Client: The target is a bacterial DUF1232 domain-containing protein, or possibly one domain of it.

Target sequence: MTDLELLKALDKWIQTLSEDAKELRAAIDLPDTSREAKKLLVGGLSYLIMKIDLIPDYIGGVGVLDDASVLRVAAFEALKAGMPSASDRFKEIAGDLELVKLLLEDHYDKFSAYVVGLPDKRIRNRTADVILDEKGAMDQFDREIEDEVRGYKPKPLGENERTLREFRSFIKTKVL

Starting minibinder: NEELRELRRLAFALLRRALRNLRDAGRAGDRHGFRFYFRIIRFLLRVLREIDAEEARERRRRAQ

What is the site like?

Consultant: It spans several target helices and nearby loops, mixing hydrophobic and charged side chains, and the 64-residue binder meets it with two helices. All structures and binding effects here are computed predictions, with no experimental measurement behind them. Each round alters the best design so far, called the template.

Client: What do F43→G and I51→V do together?

Consultant: Predicted binding is greatly reduced. In the template's second helix, F43 lies against target D3, L6, L7, L10 and L103, while I51 meets target L4. The variant cannot be placed reliably. Lost hydrophobic surface is a plausible cause, but the pair does not separate the two effects.

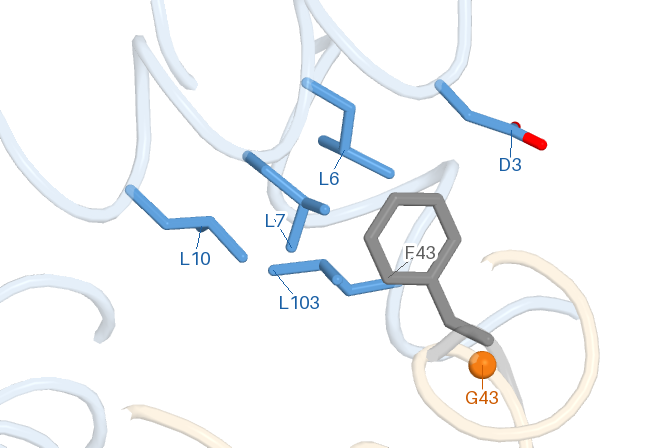
Binder F43→G, with the old side chain gray, the new residue orange, and target D3, L6, L7, L10 and L103 blue. In every panel, a dashed line is a polar contact in that particular model; the description keeps to bonds found in a majority of the models.

Client: And E3→D, in the first helix?

Consultant: It underperforms badly in silico. Binder E3 forms a salt bridge with target K8, and the variant has no dependable pose. Aspartate keeps the charge with less reach, though that alone hardly explains so large a drop.

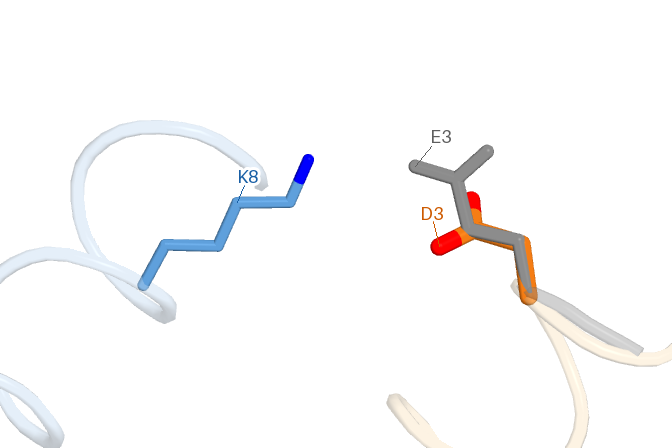
Binder E3→D near target K8, with the variant overlaid on the template's pose.

Client: What about F43→M?

Consultant: That is predicted to be highly damaging, and the binding arrangement becomes uncertain. Methionine is hydrophobic, but its flexible chain probably covers the target's leucine cluster less well than a broad, rigid ring.

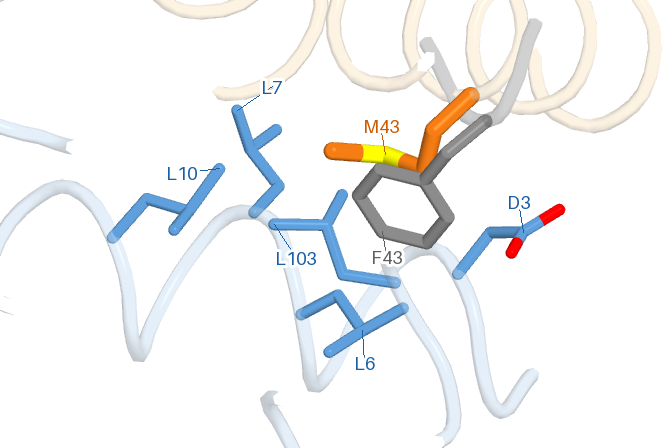
Binder F43→M beside target D3, L6, L7, L10 and L103.

Client: How does R46→Y fare?

Consultant: The design is far less likely to bind, by the model. Binder R46 makes salt bridges to target D3 and E105, whereas the variant yields no trustworthy complex. Neutral tyrosine presumably cannot replace a positive charge between those acids.

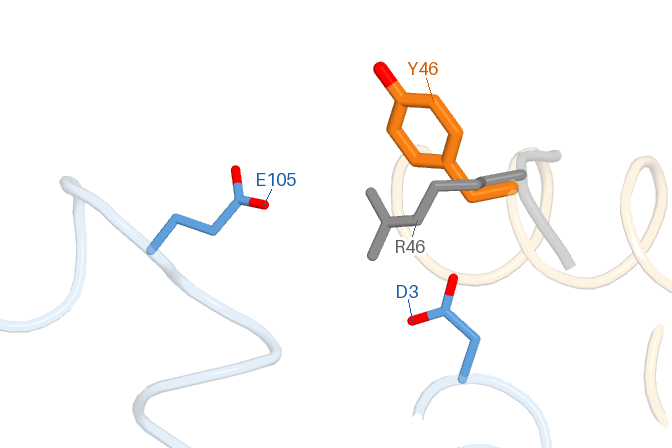
Binder R46→Y near target D3 and E105, with the variant overlaid on the template's pose.

Client: What happens with L7→M and L10→M?

Consultant: The pair is computed to be strongly unfavorable. Binder L7 rests on target L4, L7 and K8, and binder L10 on target L7, D11 and L157. No clear placement emerges with the methionines. Branched leucine may fit better at one or both positions.

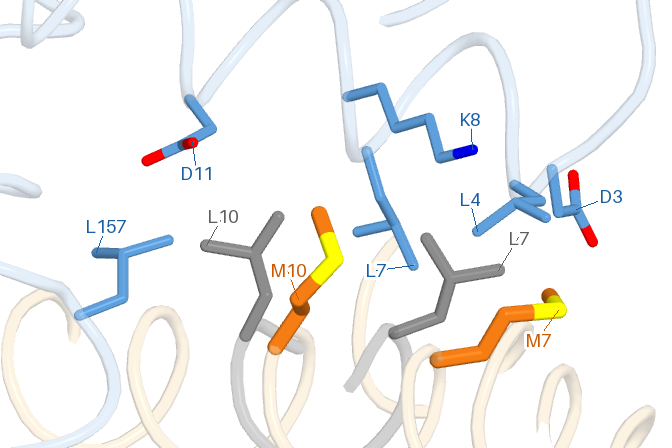
Binder L7→M and L10→M facing target L4, L7, K8, D11 and L157.

Client: And V47→A?

Consultant: Predicted binding is improved, and this becomes the template. Binder V47 presses against target D3, while alanine only grazes target D3, L4 and L7. Binder E50 gains contact with target L4, and binder A13 loses target L157. A smaller side chain may let the second helix settle more comfortably.

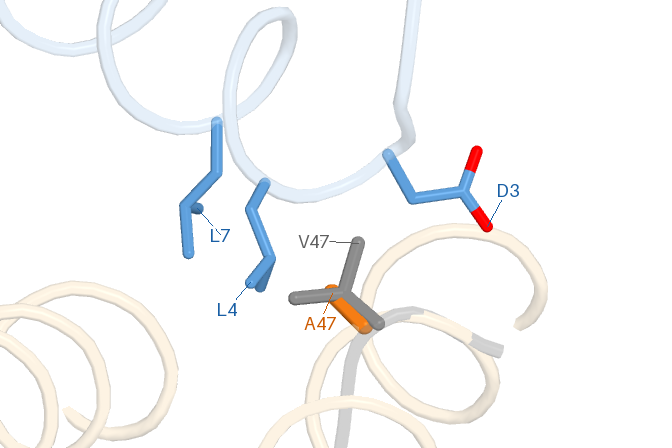
Binder V47→A next to target D3, L4 and L7.

Client: What does L44→V do?

Consultant: It sharply reduces predicted binding. Binder L44 only brushes target L7, yet the valine variant cannot be positioned with confidence. The contacts do not explain this; valine's weaker preference for helices might contribute.

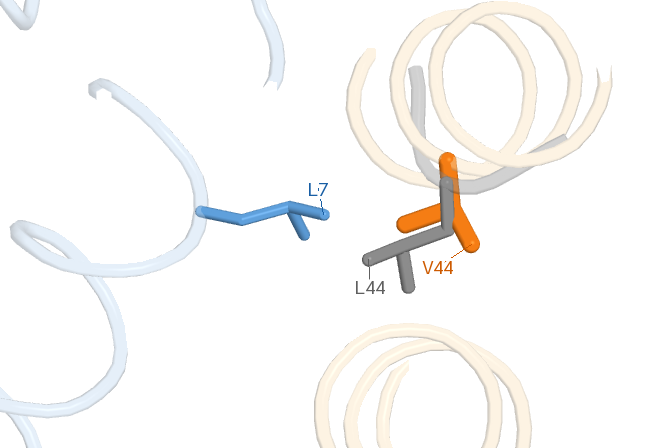
Binder L44→V near target L7.

Client: And its neighbor, L45→N?

Consultant: That is predicted to be tolerated, and the template stays. Binder L45 contacts target F167, I171 and V175, while asparagine just skims I171. That hydrophobic contact appears dispensable.

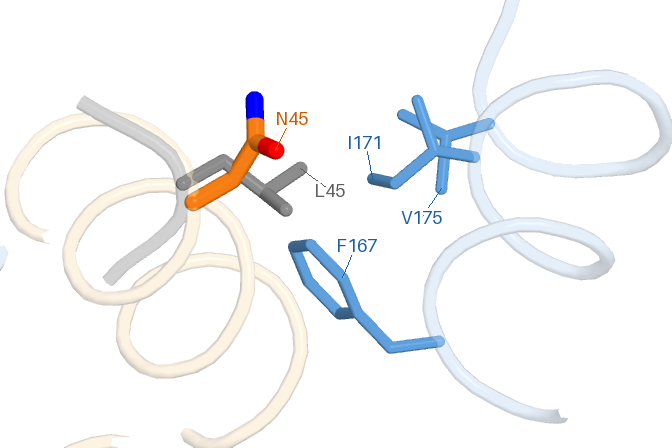
Binder L45→N with target F167, I171 and V175.

Client: How about H32→F with R35→N?

Consultant: The pair outperforms the template in silico, and both are carried forward. Binder H32 touches target Y114, whereas phenylalanine also reaches Y47, V70 and F111. Binder R35 sits near the similarly charged target K110, while asparagine rests against target H107. Binder R46 also adds packing with target D3. Better hydrophobic coverage or less repulsion could be responsible; this round cannot distinguish them.

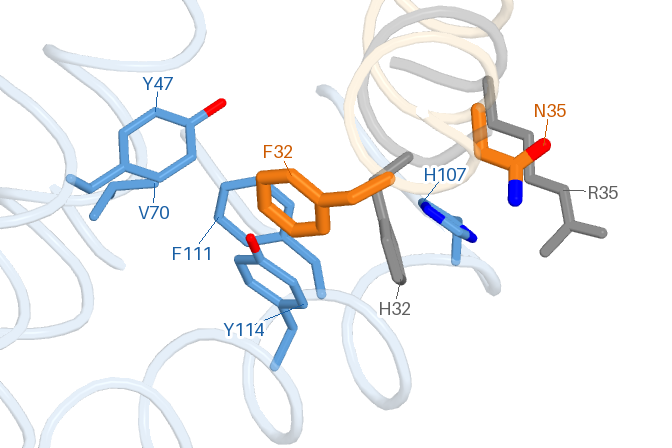
Binder H32→F and R35→N among target Y47, V70, H107, F111 and Y114.

Client: What comes of R17→N?

Consultant: It is predicted to be advantageous and joins the template. Binder R17 lies against target L157, while asparagine lightly touches the target loop at G61, V62 and G63. Binder L15 and L19 lose contact with target F167 and F170, respectively. The contacts offer no clear explanation, though a compact neutral residue may suit the loop.

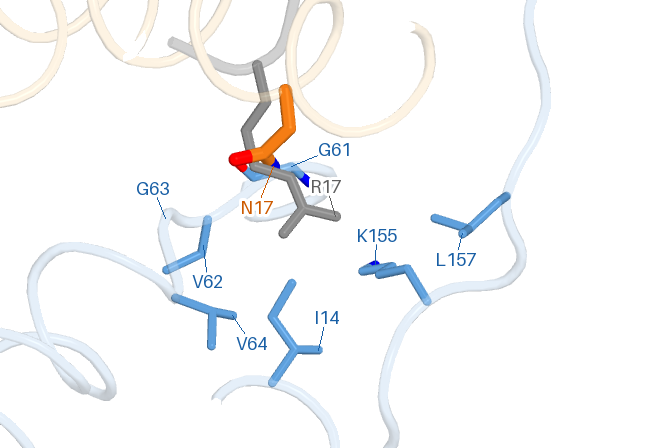
Binder R17→N near target G61, V62, G63 and L157.

Client: What about L10→I with L14→W?

Consultant: Predicted binding is reduced. Binder position 10 goes from contacting target L7 and D11 to grazing L7. Binder L14 meets target L10, while tryptophan also reaches L7, D11, I14, V62 and L65. Despite further gains elsewhere, binder A11 loses target L7, and binder Y37 loses its hydrogen bond to the target D66 backbone. The large ring may shift the binder.

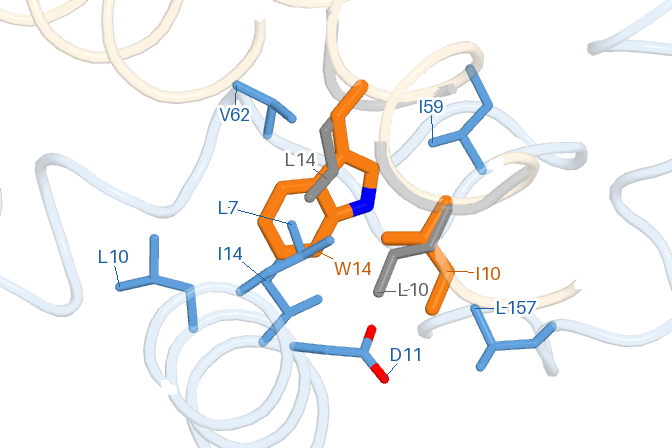
Binder L10→I and L14→W near target L7, L10, D11, I14 and V62, with the old binder overlaid on the new pose.

Client: And F32→A with F34→H?

Consultant: Predicted binding is essentially unchanged, so neither is kept. Alanine retains only target Y114 from binder F32's partners. Binder F34 skims target F170, while histidine has no steady contact, and binder L19 regains F170. The ring at binder position 32 seems unnecessary, at least in this pairing.

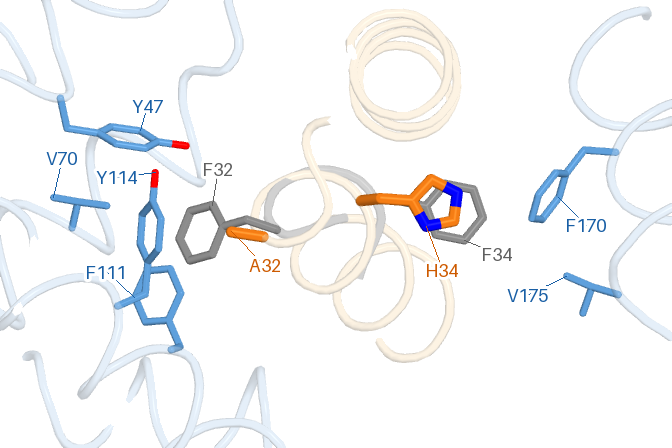
Binder F32→A and F34→H with target Y47, V70, F111, Y114 and F170.

Client: What does L14→W do alone?

Consultant: It underperforms in silico. Tryptophan again spreads beyond target L10 to L7, D11, I14, V62 and L65, and the same binder A11 contact and Y37 hydrogen bond disappear. This substitution therefore suffices for a loss, probably because its bulk disturbs the surrounding fit.

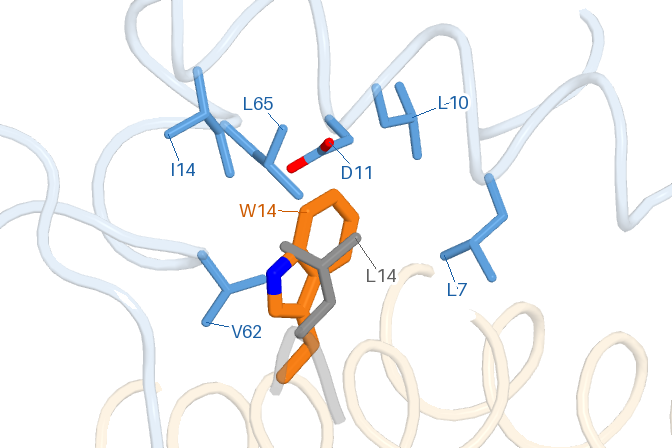
Binder L14→W among target L7, L10, D11, I14, V62 and L65.

Client: How do N17→Y and N35→R fare?

Consultant: Together they are computed to be unfavorable. Tyrosine replaces asparagine's light loop contact with hydrogen bonds to the backbone of target V62 and V64, plus packing against V64 and L157. Arginine keeps target H107 but returns positive charge near target K110. Repulsion or added bulk at the loop may outweigh the new bonds.

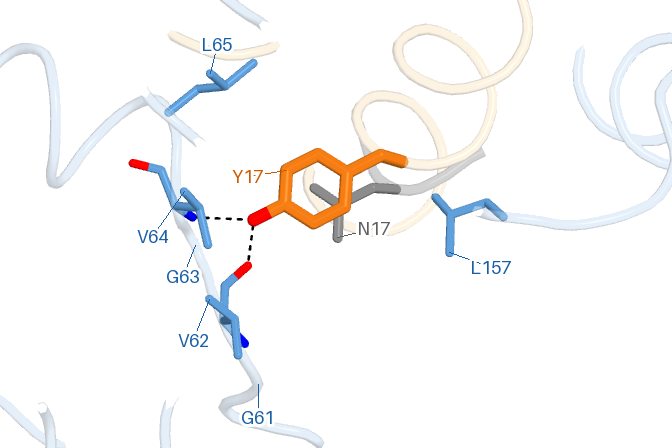
Binder N17→Y beside target G61, V62, G63, V64 and L157.

Client: And R39→A?

Consultant: It performs about equally in silico and is not adopted. Alanine keeps contact with target L104 and H107 but loses the salt bridge to target D106. Among other shifts, binder R42 trades its bridge with target E105 for a hydrogen bond to the target L104 backbone. These bridges appear replaceable.

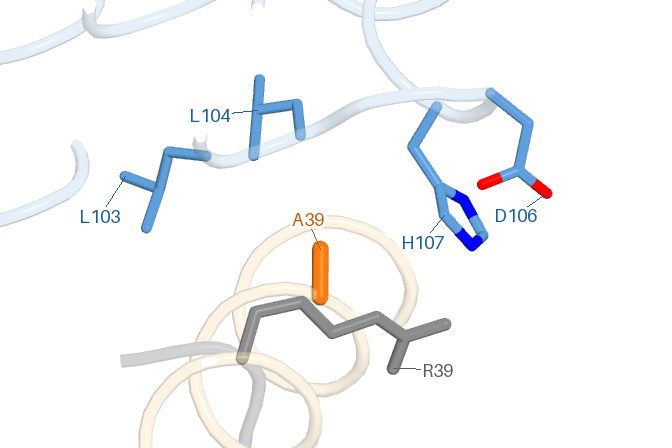
Binder R39→A near target L103, L104, D106 and H107.

Client: What about A13→S?

Consultant: The design is about as likely to bind, by the model, and the template stands. Binder A13 has no consistent target partner, while serine touches target L157, apparently adding little.

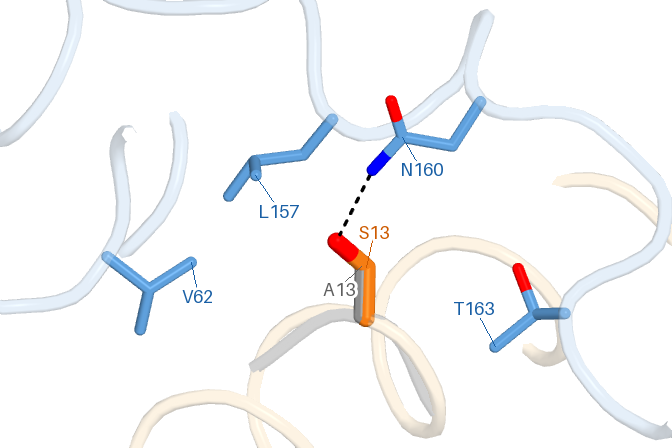
Binder A13→S near target V62, L157, N160 and T163, with the old binder overlaid on the new pose.

Client: What follows from A11→V with Y37→W?

Consultant: The pair is predicted to be damaging. Valine, like alanine, contacts target L7. Tryptophan lies against target L65 and D66 but lacks tyrosine's hydrogen bonds to the D66 side chain and backbone. Binder L7, L14 and F32 also lose contacts. The missing hydroxyl is a plausible cause, but so is crowding by valine.

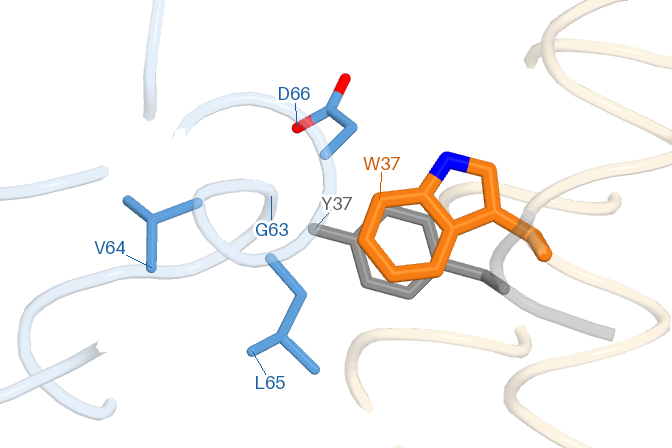
Binder Y37→W beside target G63, V64, L65 and D66.

Client: And F43→M with L44→F?

Consultant: Predicted binding falls steeply. Methionine keeps target D3, L6, L10 and L103 but loses L7. Where binder L44 grazes target L7, phenylalanine engages target L7 and L10, while binder L7 and L14 lose contacts along that target helix. A neighboring ring apparently cannot stand in for binder F43.

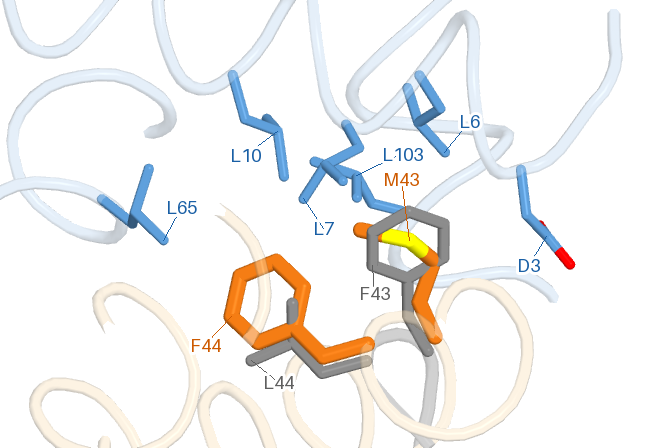
Binder F43→M and L44→F with target D3, L6, L7, L10, L65 and L103.

Client: Which design is best overall?

Consultant: The one carrying R17→N, H32→F, R35→N and V47→A. It far outperforms the start in silico, with a confidently predicted interface.

Final sequence: NEELRELRRLAFALLRNALRNLRDAGRAGDRFGFNFYFRIIRFLLRALREIDAEEARERRRRAQ

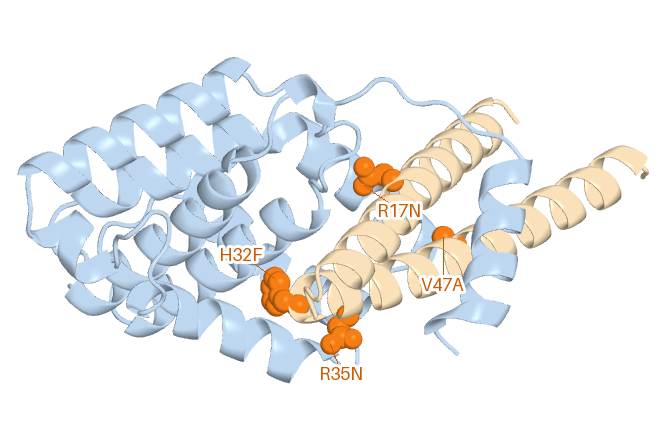
The final complex, with the target pale blue, the binder pale orange and side chains differing from the start as orange spheres.

Client: What does this target want from a binder?

Consultant: The predictions favor phenylalanine at binder position 43 against the target's leucine cluster, with positive R46 between target D3 and E105. They also favor keeping binder E3 and L44. Binder L7, L10 and the hydrogen-bonding Y37 look worth preserving, although that evidence comes from paired substitutions. Binder F36 sits against target L65, L104 and F111, but its importance is untested.

Smaller residues are favored at two binder positions: alanine at 47 and asparagine at 17. Phenylalanine at 32 with neutral asparagine at 35 is favored as a pair, though the ring appears optional. Binder positions 13, 39 and 45 accept the substitutions tried.

The predictions argue against methionine at binder position 43, tryptophan at 14 and, less certainly, positive charge near target K110. They favor side chains that preserve the fit of both binder helices over those that simply touch more of the target.